A binder for this site had to cover a surface of mixed chemistry, where greasy side chains and exposed backbone lay beside charged groups. Burying the first kind of group is generally favorable, while burying the others is costly unless they find partners. The target was low-specificity L-threonine aldolase from Cytobacillus firmus, possibly just one domain of it, and the binder was a nanobody.

The target sequence: MRERLAEDHENAQYLAQQLGQIKGIEIVNQVDTNIIVADVKNLKMNSSEFVEKLRAEGVLSGTFGPSYVRFVTHYDVNRSQLEHAITAIQKTADQII

The starting nanobody: QVQLVESGGGLVQAGDSLRLSCAASGLTSSIDVMGWFRQAPGREREFVASIDKDGTRIYGTDSVKGRFAISRDNAKNTMYLQMNSLKPEDTAVYYCAAALGEYSSEEDNYWGQGTQVTVSS

A model of the two together, with the target as the first chain:
């Protein structure tokens, strides 16, 4: 499991780097584990709406207050799933209404 | 009903230490993640640190890294924030927060009332 934790950290760092480029999303933690905390206060929706829309795209995440979203990269996530998650997050962040 | 109560805030000098506590009560299930946020006057609330039920710790920006340490006593349902080498920019109201599940929505998130930390130079 130790080797799997290092892989999870690499996936989280990649995800955090990609998400940090999305307008309206700010990564607020030092990403040295498999956990990413994102502040979505500059989007047109709150954290609950963001998490719900992502769930509809098959991407699981959790809220941590009204503007924070927490992502956890588990060891069984492959690159295709990660790219799907990035695409879904970008799509959701671009929603204006 | 789940309630979070912070304590340990106060007025200190730059370079001093403080230890914040957050006690949770009214639990019907275990808490997945607990954490600290802070809000300085005229600023938006910002993430400070969190710790999950497995003891995995994450910290906010470089300003708190190496100075603050989060810990959790699951037997007491209490979380602590040890704040060392305090600086005036650490002045804020510190809020305890908890989420009951990894994929929980806001209805399973809880917040404390906040405790004031003031650091004078």
């Amino acid at each position: 499991m130790r080797e799997r934790l290092a892989e999870d950290h690499e996936n989280a760092q990649y995800l955090a780097q990609q998400l940090g480029q999305i307008k309206g999303i700010e990564i607020v933690n030092q990403v040295d584990t498999n956990i990413i905390v994102a502040d979505v206060k500059n989007l047109k929706m709150n954290s609950s709406e963001f998490v719900e829309k992502l769930r509809a795209e098959g991407v699981l995440s959790g809220t941590f207050g009204p503007s924070y979203v927490r992502f956890v990269t588990h060891y069984d996530v492959n690159r295709s799933q990660l790219e799907h998650a990035i695409t879904a997050i970008q799509k959701t962040a671009d929603q204006i209404i | 009903q789940v309630q979070l109560v912070e304590s340990g805030g106060g007025l200190v000098q730059a370079g001093d230490s403080l230890r914040l506590s957050c006690a949770a009560s009214g639990l019907t299930s275990s808490i997945d993640v607990m954490g600290w946020f802070r809000q300085a006057p005229g600023r938006e609330r910002e993430f400070v640190a969190s710790i999950d039920k497995d003891g995995t710790r994450i910290y906010g920006t470089d300003s708190v890294k190496g100075r603050f340490a989060i810990s959790r006593d699951n037997a007491k349902n209490t979380m602590y924030l040890q704040m060392n080498s305090l600086k005036p920019e650490d002045t804020a109201v510190y809020y305890c927060a908890a989420a009951l599940g990894e994929y929980s929505s806001e209805e399973d998130n809880y917040w404390g009332q906040g405790t004031q930390v003031t650091v004078s130079s």

Every structure and outcome here was a computer's prediction, and none was measured at the bench. Residues are numbered sequentially along each chain, without an antibody numbering scheme. Each step mutated the working design, the best nanobody so far, and was set aside unless I say it was kept.

## Step 1: Y103I

We began with Y103I, in CDR3. Tyr103 had rested on the target's Leu60 and Ser61, hydrogen-bonded to His74, and used its backbone to bond to Arg55. The mutation was a large predicted loss for binding. No reliable docking arrangement emerged, perhaps because a short, branched side chain could not replace a broad ring.

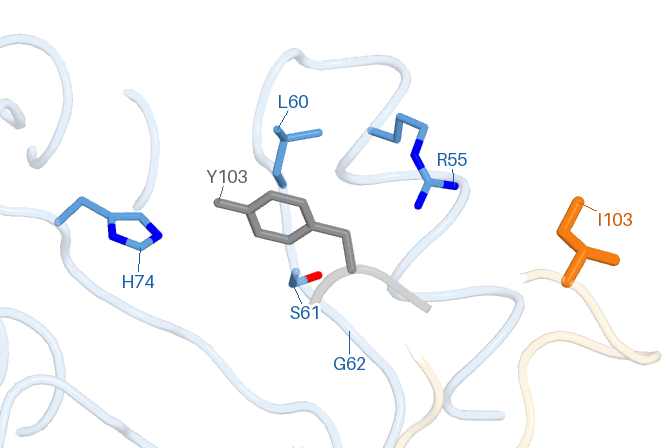
Y103I laid onto the earlier pose, with the old side chain gray, the new one orange, and target residues including Leu60, Ser61 and His74 blue. Dashes in these pictures mark polar contacts in a single prediction; the description keeps to bonds found in a majority of the models.

## Step 2: I58W and E102Q

Next came I58W with E102Q. Ile58, in CDR2, had touched the target's Asn29 and Ile35, while Glu102 had touched Val72 and hydrogen-bonded to His74. The prediction: a worse binder. Trp58 retained only Ile35, and Gln102 traded the His74 bond for one from its backbone to Arg70. The binder's Asp32 also lost its salt bridge to Arg70. Either mutation could have been responsible.

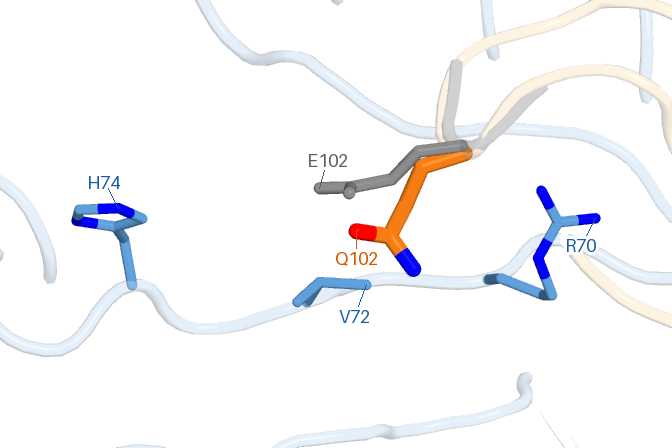
E102Q with the target's Arg70, Val72 and His74.

## Step 3: Y103W

Y103W again replaced the tyrosine that touched the target's Arg55, Leu60, Ser61 and His74. With it, the nanobody was predicted to grip about as well as before. Tryptophan still lay against Leu60 and Ser61 but made neither hydrogen bond. Set beside isoleucine, this suggested that the aromatic surface mattered more than those bonds.

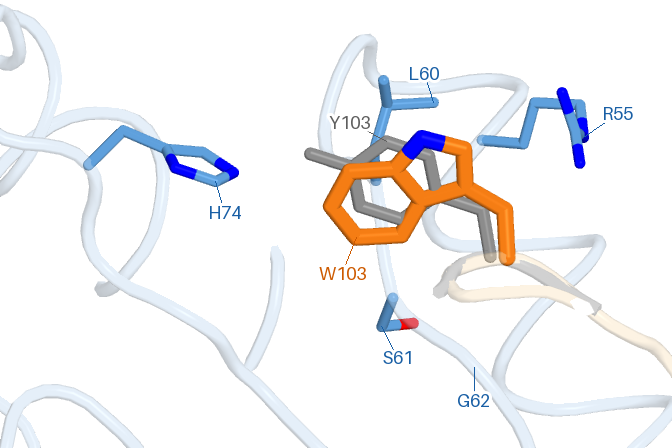
Y103W with the target's Arg55, Leu60, Ser61 and His74.

## Step 4: V33K

V33K changed a CDR1 valine that had nestled against the target's Phe64 and Arg70. This was a severe loss for computed binding. The nanobody found no convincing placement, plausibly because lysine brought a positive charge beside both an arginine and a nonpolar ring.

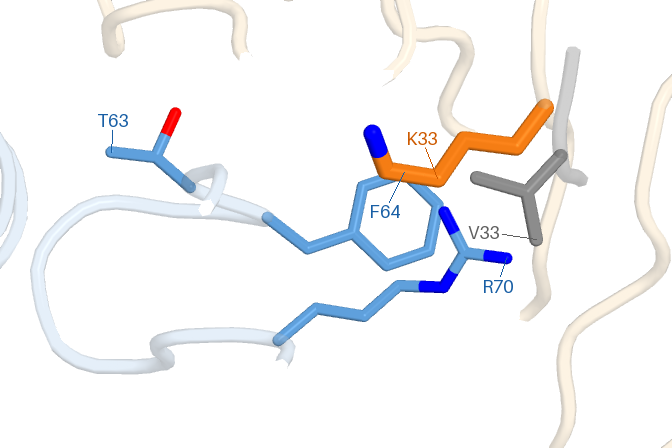
V33K with the target's Thr63, Phe64 and Arg70.

## Step 5: R57A

R57A shortened a CDR2 arginine that had only grazed the target's Thr33. The modelled result: a better binder, which became the working design. Alanine grazed Thr33 too, and the binder's Glu44 stopped packing against the target's Lys41. These contacts did not explain the gain.

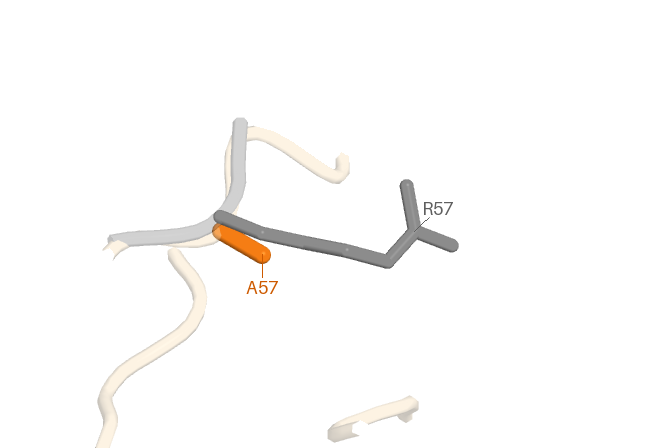
R57A, with no target residue close enough to draw.

## Step 6: A97R

A97R enlarged a CDR3 alanine in light contact with the target's Phe64 and Gly65. The nanobody was now expected to grip far worse. Arg97 packed against Phe64, but the framework's Trp111 lost the target's Gly65 and Pro66, and other contacts shifted. A long, charged side chain probably crowded this spot.

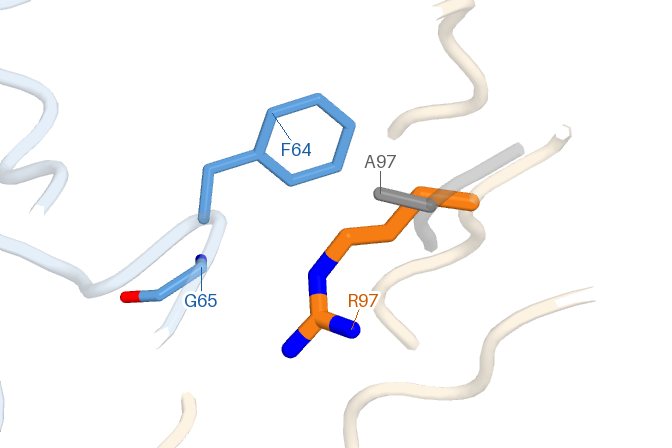
A97R with the target's Phe64 and Gly65.

## Step 7: S104A

S104A removed the hydroxyl from a CDR3 serine whose backbone had hydrogen-bonded to the backbone of the target's Thr63. The mutation was neutral for predicted binding. Alanine preserved that bond and added another from its backbone to Thr63, so the hydroxyl seemed dispensable.

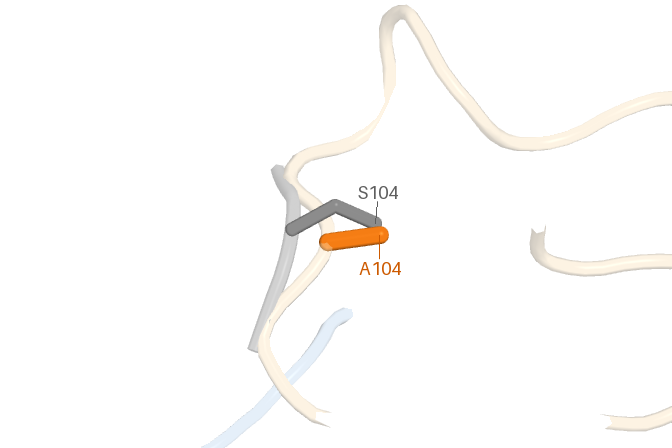
S104A, with no target residue close enough to draw.

## Step 8: S104R

S104R put arginine at the same position, where serine had paired backbones with the target's Thr63. The computed verdict: a worse binder. Arginine reached Thr63's backbone with its side chain, but the backbone pairing vanished, and the binder's Glu102 lost Val72 and His74. The bulk may have displaced the loop.

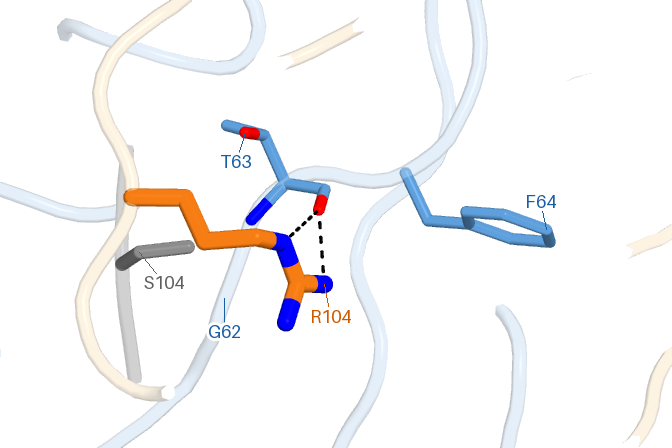
S104R with the target's Gly62, Thr63 and Phe64.

## Step 9: N109S

N109S trimmed a CDR3 asparagine that had packed against the target's Thr63 and hydrogen-bonded to its side chain and to the backbone of Thr63 and Phe64. The predicted grip stayed about the same. Serine retained just a hydrogen bond to Thr63, suggesting that the other contacts added little.

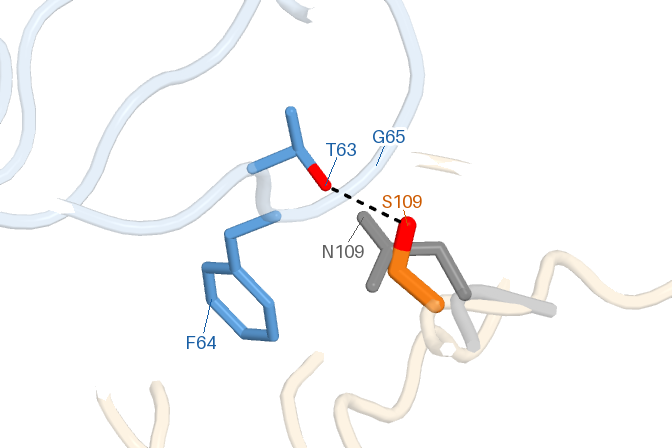
N109S with the target's Thr63, Phe64 and Gly65.

## Step 10: Y59T

Y59T replaced a CDR2 tyrosine joined to the target's Gln30 by a hydrogen bond between backbones. This was binding-neutral in the prediction. Some contacts elsewhere rearranged, but threonine made the same bond, which presumably had no need of the ring.

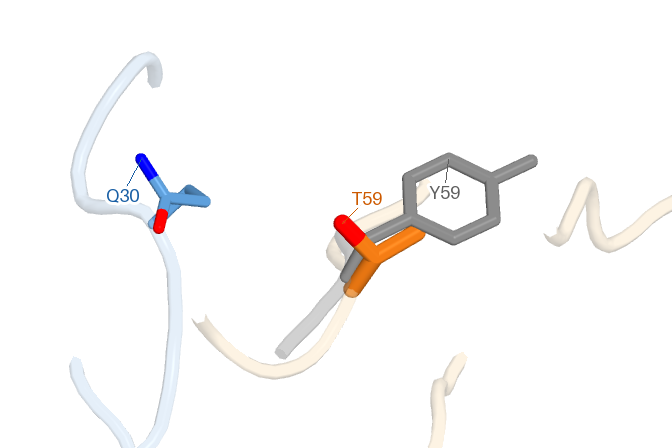
Y59T with the target's Gln30.

## Step 11: T56K

T56K lengthened a CDR2 threonine that had leaned on the target's Thr33. The forecast: essentially no change in binding. Lysine held Thr33, reached Ile35 and hydrogen-bonded to Asn34. Perhaps the cost of restraining a flexible side chain offset those additions.

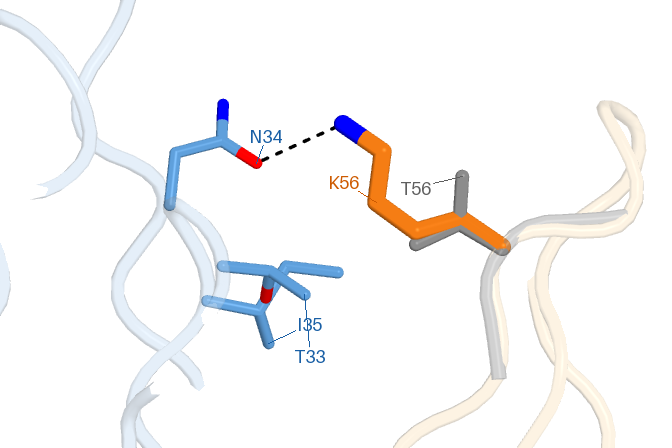
T56K with the target's Thr33, Asn34 and Ile35.

## Step 12: V33Y and D52E

V33Y came together with D52E. Val33 had sat against the target's Phe64 and Arg70, and Asp52, in CDR2, had scarcely reached Ile35 and Arg70. With both, the nanobody was predicted to grip better, and they entered the working design.

Tyr33 kept valine's contacts, packed against Thr63 and hydrogen-bonded to its backbone. Glu52, one carbon longer than aspartate, lay against Ile35 and formed a salt bridge with Arg70. Greater reach probably helped, though neither mutation could be credited alone.

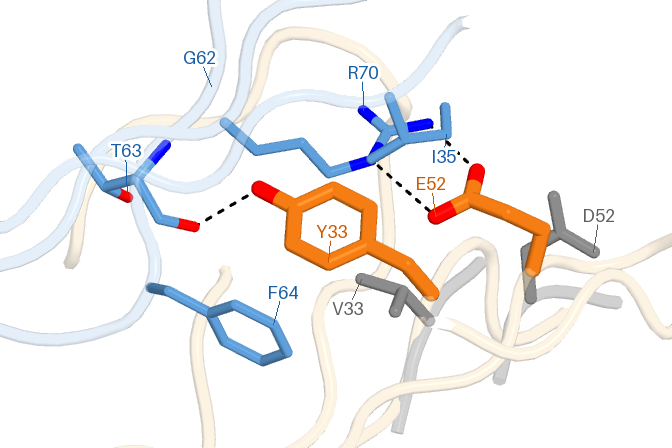
V33Y and D52E with the target's Ile35, Thr63, Phe64 and Arg70.

## Step 13: Y33D and S104L

Y33D was paired with S104L. Tyr33 had spanned the target's Thr63, Phe64 and Arg70, and Ser104 had bonded to Thr63 through its backbone. Together they were a heavy loss for modelled binding. No dependable complex was predicted. Removing the ring, crowding position 104, or both might have been the cause.

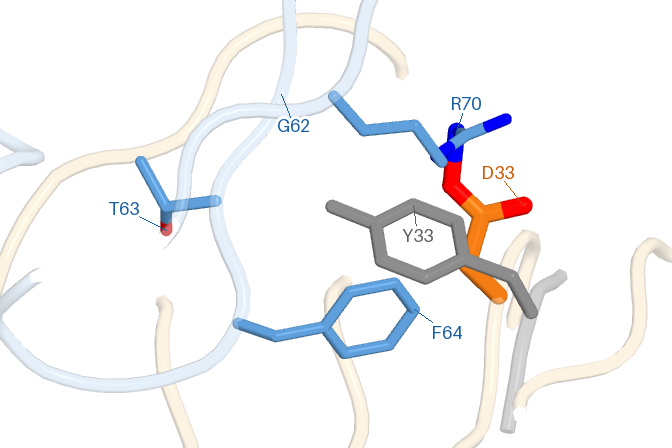
Y33D with the target's Thr63, Phe64 and Arg70.

## Step 14: I58T

I58T gave a hydroxyl to the position where isoleucine had touched the target's Asn29 and Ile35. The prediction: a better binder, and the mutation was kept. Threonine preserved both contacts and added hydrogen bonds to Asn29 and the backbone of Gln30. Its compact, partly polar side chain apparently suited this partly polar patch.

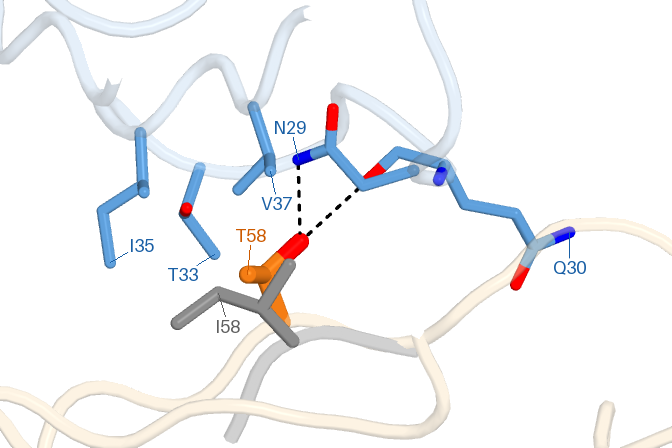
I58T with the target's Asn29, Gln30 and Ile35.

## Step 15: Y33E and E52M

Y33E and E52M moved an acid between positions. Tyr33 had covered the target's Gly62, Thr63, Phe64 and Arg70, while Glu52 had touched Ile35 and formed a salt bridge with Arg70. The expected grip was worse. Glu33 took up a bridge to Arg70 and still touched Phe64, but lost Gly62 and Thr63. Met52 held only Ile35. The relocated bridge seemingly could not make up for what the two positions had lost.

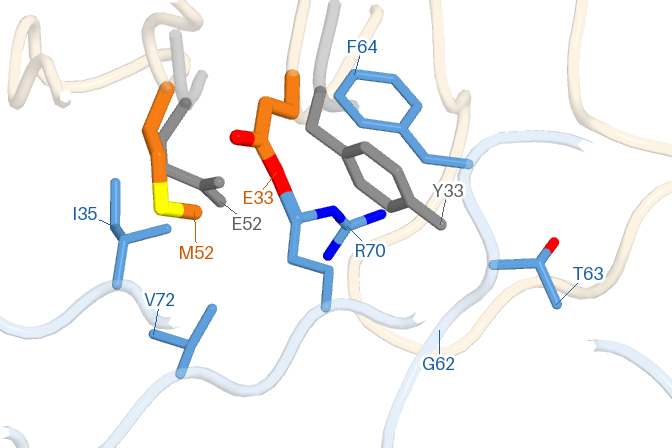
Y33E and E52M with the target's Ile35, Thr63, Phe64 and Arg70.

## Step 16: E52W

E52W replaced only the glutamate that had contacted the target's Ile35 and Arg70. It was a large loss for predicted binding. Tryptophan merely brushed Ile35. Arg70 lost its salt bridges to the binder's positions 52 and 32, and the binder's Tyr33 lost its bond to Thr63. The bulky, uncharged ring likely disturbed its neighbors as well as removing a charge pair.

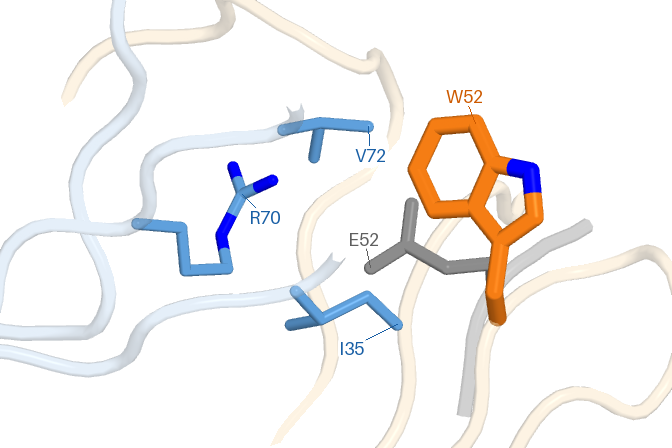
E52W with the target's Ile35, Arg70 and Val72.

## What this target wanted

The best design came from step 14 and carried V33Y, D52E, R57A and I58T. It had a confidently modelled interface and was predicted to bind far better than the starting nanobody.

Its sequence: QVQLVESGGGLVQAGDSLRLSCAASGLTSSIDYMGWFRQAPGREREFVASIEKDGTATYGTDSVKGRFAISRDNAKNTMYLQMNSLKPEDTAVYYCAAALGEYSSEEDNYWGQGTQVTVSS

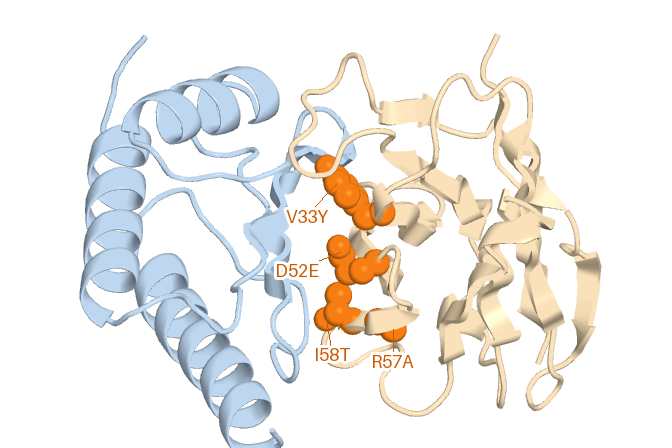
The whole final complex, with the target pale blue, the binder pale orange, and side chains that differ from the start as orange spheres.

The predictions favored a nanobody that covered the target's strand from Gly62 to Gly65 and paired its Arg70 with acids. Tyr33 and Glu52, introduced together, served those roles, alongside the binder's Asp32 and the framework's Phe37. They also favored an aromatic ring at 103, against the target's Leu60 and Ser61, and threonine at 58, beside its Asn29 and Gln30. Small residues suited 97 and 104, and alanine was preferred to arginine at 57 for reasons that stayed unclear.

The binder's positions 56, 59 and 109 each tolerated the substitution tried, and extra contacts alone did not guarantee a predicted gain. The predictions argued against lysine at 33, arginine at 97 or 104, isoleucine at 103 and tryptophan at 52.